Interviewer: The target is the 23S rRNA methyltransferase RlmB from Pseudomonadota: MSENIYGIHAVKSFLDRTPERIIEVFVLKGREDKRLQPLLNELHSLGVSVQFLNRQTLDNKANGEVHQGVIARVQLAKELNENDLDVILANKQNPFLLVLDGVTDPHNLGACLRTADAAGVDAVIVPKDKSAQLTSIARKVACGAAEVVPLIRVTNLARTLRDIQQNHNIWVVGTAGEATETIYQTKLTGALALVMGAEGDGMRRLTRECCDQLISIPMAGSVSSLNVSVATGVCLFEIVRQRLG

The starting design is a 94-residue minibinder: EEEEELAHAKAERYINHALAQIADEGKGETRTEMIQLLRRLTAGAREARQFVDLRERFRQVIRRLLAKIAASDGEDTDDVRAAIQAAEDMLGEL

Predicted complex (target, then binder):
Amino acid sequence: MSENIYGIHAVKSFLDRTPERIIEVFVLKGREDKRLQPLLNELHSLGVSVQFLNRQTLDNKANGEVHQGVIARVQLAKELNENDLDVILANKQNPFLLVLDGVTDPHNLGACLRTADAAGVDAVIVPKDKSAQLTSIARKVACGAAEVVPLIRVTNLARTLRDIQQNHNIWVVGTAGEATETIYQTKLTGALALVMGAEGDGMRRLTRECCDQLISIPMAGSVSSLNVSVATGVCLFEIVRQRLG
Amino acid sequence: EEEEELAHAKAERYINHALAQIADEGKGETRTEMIQLLRRLTAGAREARQFVDLRERFRQVIRRLLAKIAASDGEDTDDVRAAIQAAEDMLGEL
């Protein structure tokens, strides 16, 4: 199975992170673009198949996507599951995980993946049901992070949380507006999973019950909640602040 | 039942987490962090007091945290005094 990646930045990010998945690259014939030449040099050094195409042919392959003179055909990533999570955790001494419960908007998924990559999150865990799919919209918003941050889709989120607590000694911290302890009043520097829920409804009850601790983001105004991707950014980067020694 | 086993496991994680935080010399807790830990530990002990095997462990970690708070620099606000009193009351109940 294969898919197309469009544009210099996206192809470069893919090449830097997962070059073994690249099947072939299509490049605009006769284009001398300062940004494109370094990419061409790298593709050549790795022995990746490159075909030069005229503009009309490249535009047709892009099917309306903005391509900036380059398209890569790549192998589809295998969906990651609970077993892949165990492999990731076996190699980490101090895991930093993000869990999204009830995030159904692909824009929010993409933004959370981007933020997770920037924060150094080791994996993002979502339930298979009632979760956004990794669509082209989510990938575009993620700005390359979707290709490198492991996205783990699990059958039973509560069971997965209990498993990482028991078998990997990970402290599970949920966010809830009613929590009396704010994120700024607690130490968050160990093996940790941060759980974010949907706007309005929050986490599902079973997910909330699995949390070792609940925290809130303090709100000074009349609004009682933030967009989930914004709340994730606030929480992840406070955790990053604490983990920087 | 499964629910009781989860409650016991949660209580043990609370104890172990608190011990790890108290022992972490490289990233020492602020007084505010210690008070929040004390509140959480006191609430955990209250919820888990039926687990006789955990009572002495709760006593030891609460006492150790209280001693660390007493040795730290800072003024006791009314909220801090209430948290300390609740923990001392919980020690008496255990």

Where do they meet?

Designer: Every structure and binding effect here is computed, not measured. On the binder's first helix, Leu6 touches target Arg162, Arg13 forms a salt bridge with target Asp212, and Tyr14 and His17 lie against target Trp171. Binder Gln21, the following loop and Glu33 gather around target Lys187. The second helix also reaches target Glu181, Gln185 and Gln213.

Interviewer: Is predicted binding enhanced by Asp24Asn/Glu29Lys?

Designer: No, diminished. Binder Asp24 forms a salt bridge with target Lys187, and Glu29 grazes the same lysine. The mutant has no reliable pose, but removing both acids and adding a positive charge plausibly makes this loop less welcoming to lysine.

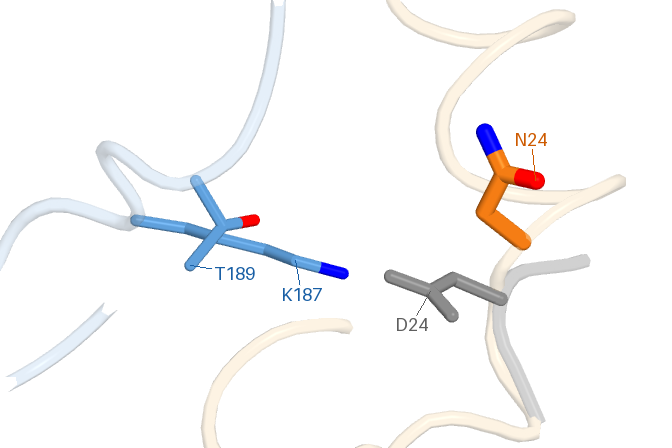
Asp24Asn near target Lys187 and Thr189, with the old side chain gray, the new one orange and target residues blue. The close-ups each come from a single predicted structure, whose polar contacts are dashed; only those that persist from model to model count as bonds in the text.

Interviewer: Is Gly28Ser favourable or unfavourable?

Designer: Neither; it looks neutral in the prediction. Neither residue holds a steady target contact from this loop position. Binder Lys27 loses its hydrogen bond to the backbone of target Arg243, apparently at little cost. The start remains the running best.

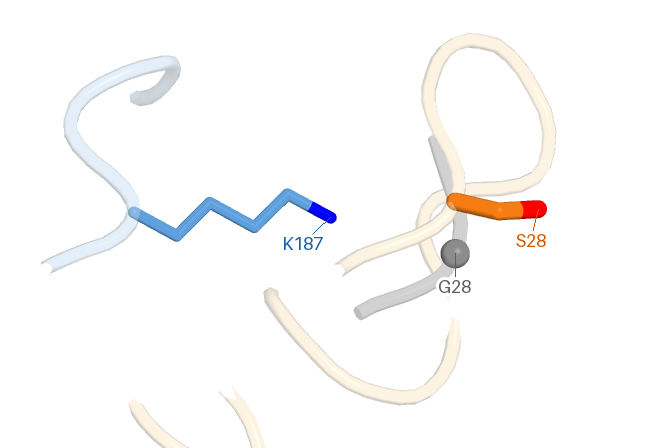
Gly28Ser, shown with target Lys187.

Interviewer: True or false: Tyr14Lys/His17Ala changes binding very little.

Designer: False; predicted binding deteriorates. Both original rings rest against target Trp171, and binder Tyr14 also hydrogen-bonds to the backbone of target Asp212. The mutant cannot be placed with confidence. Uncovering the tryptophan is a likely cause, though the two mutations cannot be separated.

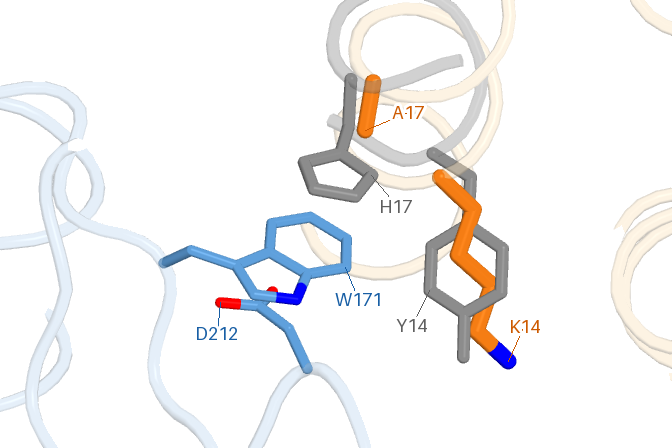
Tyr14Lys/His17Ala beside target Trp171 and Asp212.

Interviewer: Does Glu29Met enhance binding?

Designer: Yes, predicted binding is greatly enhanced, and this becomes the running best. Where glutamate only brushes target Lys187, methionine settles against it. Lysine has a long hydrocarbon stem, and covering it probably explains the gain, which comes despite binder Leu6 losing contact with target Arg162.

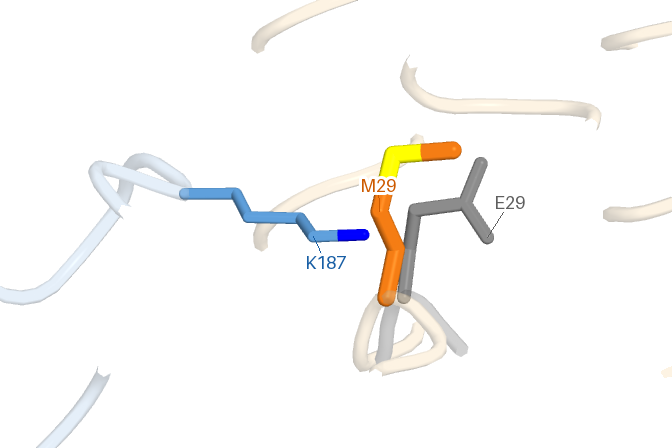
Glu29Met next to target Lys187.

Interviewer: State whether His17Phe/Glu33Gln is favourable or unfavourable.

Designer: Strongly unfavourable, by prediction. Phenylalanine still meets target Trp171, while binder residue 33 keeps target Lys187 but loses Thr186. Binder Gln21 also loses its hydrogen bond to the Lys187 backbone, and binder Gln36 leaves target Gln185. This pair alone cannot show which mutation is responsible.

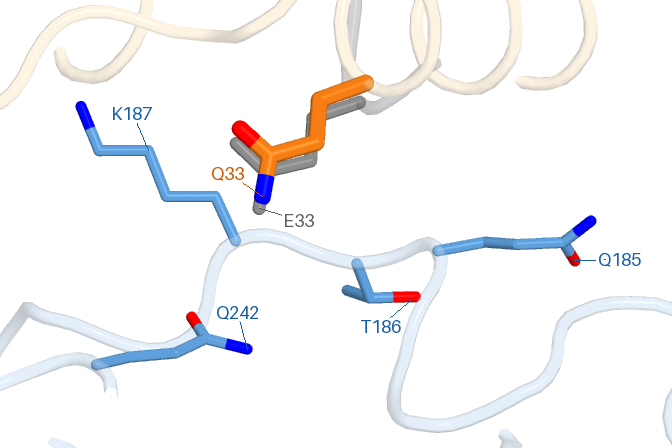
Glu33Gln, from His17Phe/Glu33Gln, with target Gln185, Thr186, Lys187 and Gln242.

Interviewer: True or false: compared with the running best, Glu33Gln alone changes binding very little.

Designer: True, as modelled, so the running best stays. Glutamine touches target Thr186 and Lys187 just as glutamate does, and the charge seems dispensable. That implicates His17Phe in the previous loss, perhaps because histidine's smaller, polar ring fits better beside target Trp171.

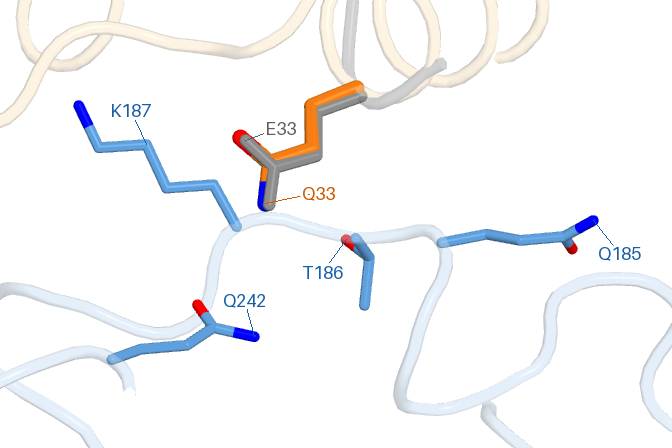
Glu33Gln with target Gln185, Thr186, Lys187 and Gln242.

Interviewer: Is binding enhanced by Gly28Pro/Glu33Gln?

Designer: Yes, enhanced in the prediction, and both mutations join Met29 in the running best. Binder Gln33 retains the same neighbours, and Pro28 makes no lasting contact where glycine skims target Lys187, so contacts don't explain the gain. Since Glu33Gln alone is neutral, proline may be helping by stiffening the loop.

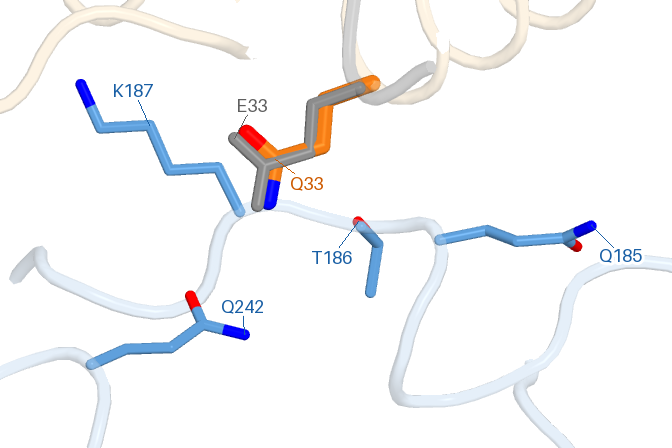
Glu33Gln, from Gly28Pro/Glu33Gln, with target Gln185, Thr186, Lys187 and Gln242.

Interviewer: Is Leu6Met/Arg13Lys favourable or unfavourable?

Designer: It is predicted to be very unfavourable. In the running best, binder Leu6 has no stable contact, whereas Arg13 lies along target Gln165 and pairs with Asp212. That makes the arginine the likelier loss, although the mutant gives no trustworthy pose to inspect.

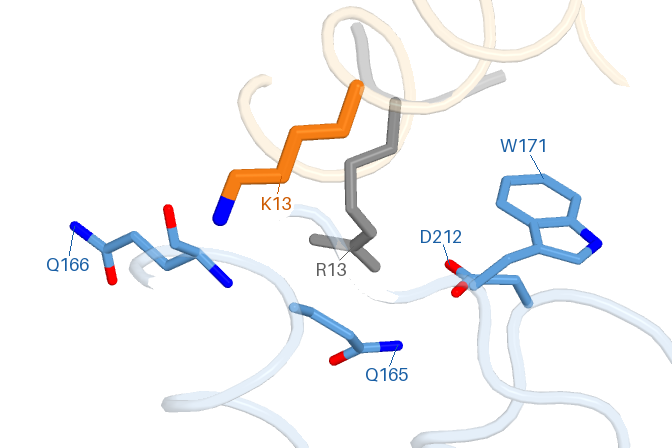
Arg13Lys, from Leu6Met/Arg13Lys, overlaid on the earlier pose near target Gln165, Gln166, Trp171 and Asp212.

Interviewer: True or false: Gln21Ala/Met29Tyr makes little difference.

Designer: False; computed binding deteriorates sharply. Binder Gln21 touches target Lys187 and hydrogen-bonds to its backbone, and alanine does neither. Tyrosine still reaches that lysine, but binder Gln33 slips off target Thr186. The missing hydrogen bond, the bulkier ring or both could be responsible.

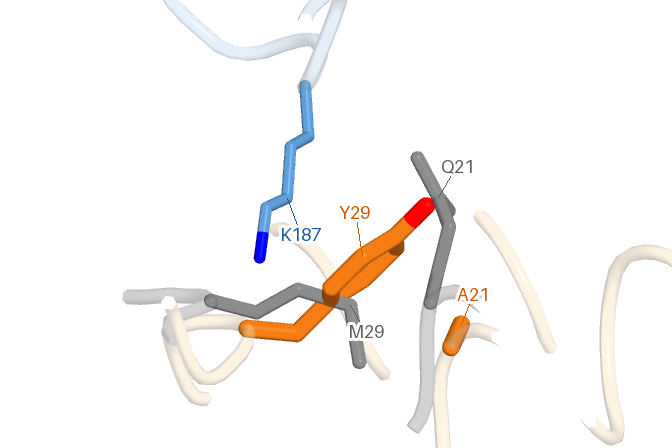
Gln21Ala/Met29Tyr around target Lys187.

Interviewer: Does Arg13Lys by itself enhance binding?

Designer: No, predicted binding is greatly diminished, with no dependable pose, so this mutation does the damage even without Leu6Met. Positive charge is evidently insufficient. Arginine's longer reach and flat, branched tip probably let it engage target Gln165 and Asp212 together.

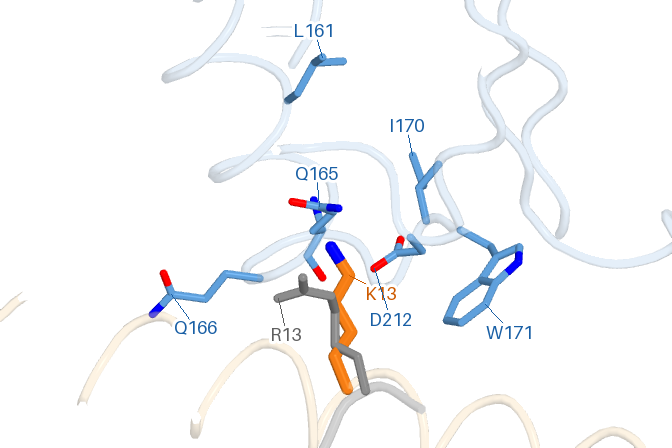
Arg13Lys overlaid on the earlier pose, with target residues including Gln165, Ile170 and Asp212.

Interviewer: State whether Lys27Val/Gln33Thr is favourable or unfavourable.

Designer: Unfavourable, according to the prediction. Binder Val27 keeps the backbone hydrogen bond to target Lys187 and the contact with Thr189, and now leans on Lys187 too. Binder Thr33 preserves glutamine's contacts, while Gln21 and Asp24 gain backbone hydrogen bonds to that lysine. The contacts leave this decline unexplained.

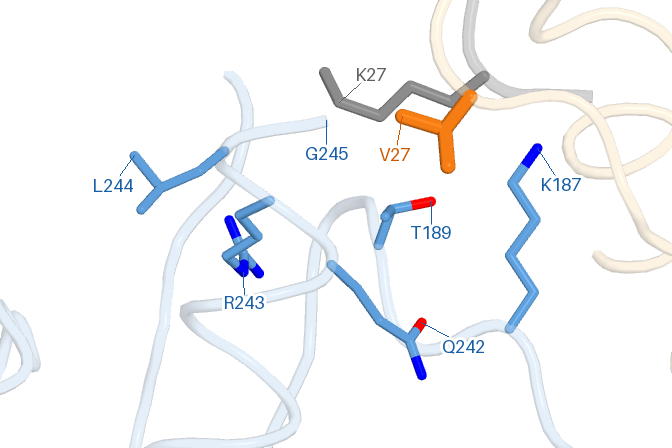
Lys27Val with target residues including Lys187, Thr189 and Arg243.

Interviewer: True or false: Arg13Glu/Gln36His leaves binding much the same.

Designer: False; modelled binding deteriorates badly, and the pose is uncertain. An acid replaces the binder arginine paired with target Asp212, probably turning attraction into repulsion. Binder Gln36 ordinarily rests against target Glu181 and Gln185, but histidine's own effect there is unknown.

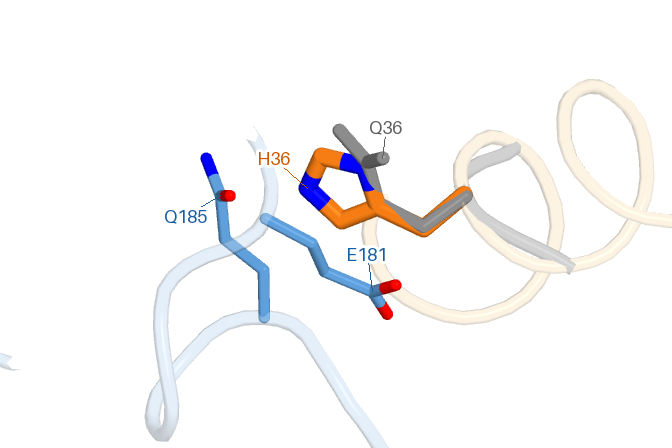
Gln36His overlaid on the earlier pose beside target Glu181 and Gln185.

Interviewer: Is binding enhanced by Glu1Ser/Tyr14Leu?

Designer: Yes, it is predicted to be enhanced, and both mutations enter the running best. Binder residue 1 has no consistent contact either way. Leu14 gives up tyrosine's contacts with target Asp212 but stays against Trp171. Binder Lys10 gains a hydrogen bond to the backbone of target Cys211, and binder Leu6 returns to target Arg162. The smaller hydrophobic residue may let the helix seat better, though neither mutation is isolated.

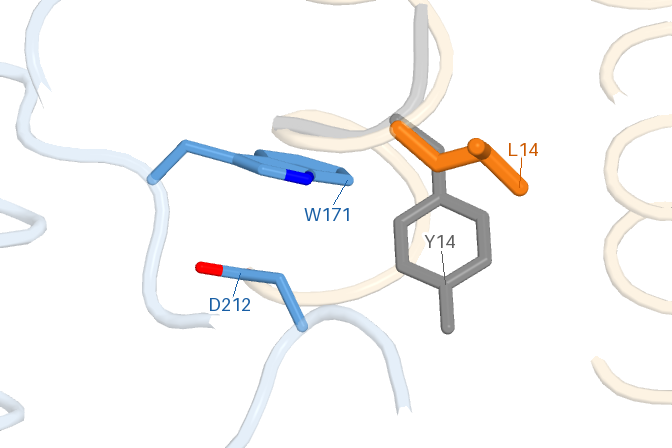
Tyr14Leu beside target Trp171 and Asp212.

Interviewer: Is Leu6Glu/Arg13His favourable or unfavourable?

Designer: Highly unfavourable in the prediction, with no convincing pose. Binder Arg13 now hydrogen-bonds to the backbones of target Gln165 and Ile170 as well as pairing with Asp212. Histidine, shorter and mostly neutral, is unlikely to manage that. Replacing binder Leu6 against target Arg162 may also contribute.

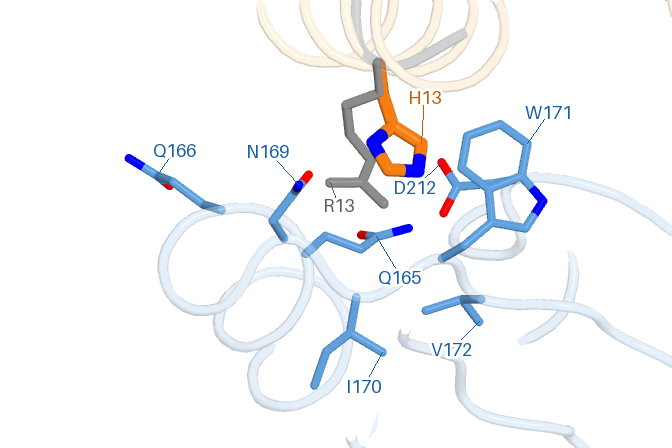
Arg13His overlaid on the earlier pose, with target residues including Gln165, Ile170 and Asp212.

Interviewer: True or false: Met29Arg changes binding very little.

Designer: False; expected binding deteriorates steeply. Arginine lies against target Lys187 as methionine does, but brings its positive charge close to the lysine's. Repulsion probably outweighs the packing.

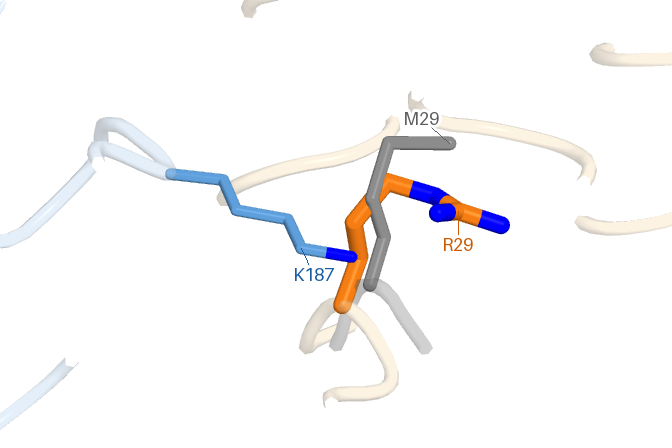
Met29Arg next to target Lys187.

Interviewer: Which design is best overall?

Designer: The one carrying Glu1Ser/Tyr14Leu/Gly28Pro/Glu29Met/Glu33Gln, which has a confidently modelled interface and is predicted to bind far better than the start: SEEEELAHAKAERLINHALAQIADEGKPMTRTQMIQLLRRLTAGAREARQFVDLRERFRQVIRRLLAKIAASDGEDTDDVRAAIQAAEDMLGEL

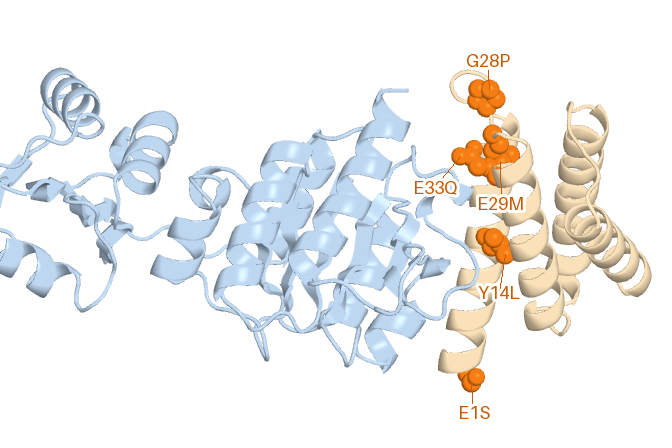
The final complex, with the target pale blue, the binder pale orange and side chains that differ from the start as orange spheres.

Interviewer: What does this target want from a binder?

Designer: The predictions favour arginine at binder position 13, joining target Asp212 to nearby backbone groups. Against target Trp171, they favour leucine at 14 and histidine at 17. Around target Lys187, they prefer a hydrogen-bonding Gln21, an acidic Asp24 and a flexible, hydrophobic Met29, with Pro28 possibly steadying the loop. Position 33 accepts glutamate or glutamine. Binder Gln36 and Arg40 meet target Glu181, though their individual worth is untested.

They argue against replacing binder Arg13, even with lysine, against stripping the cover from target Trp171, probably against phenylalanine at binder position 17, and against a positive charge at position 29, beside target Lys187.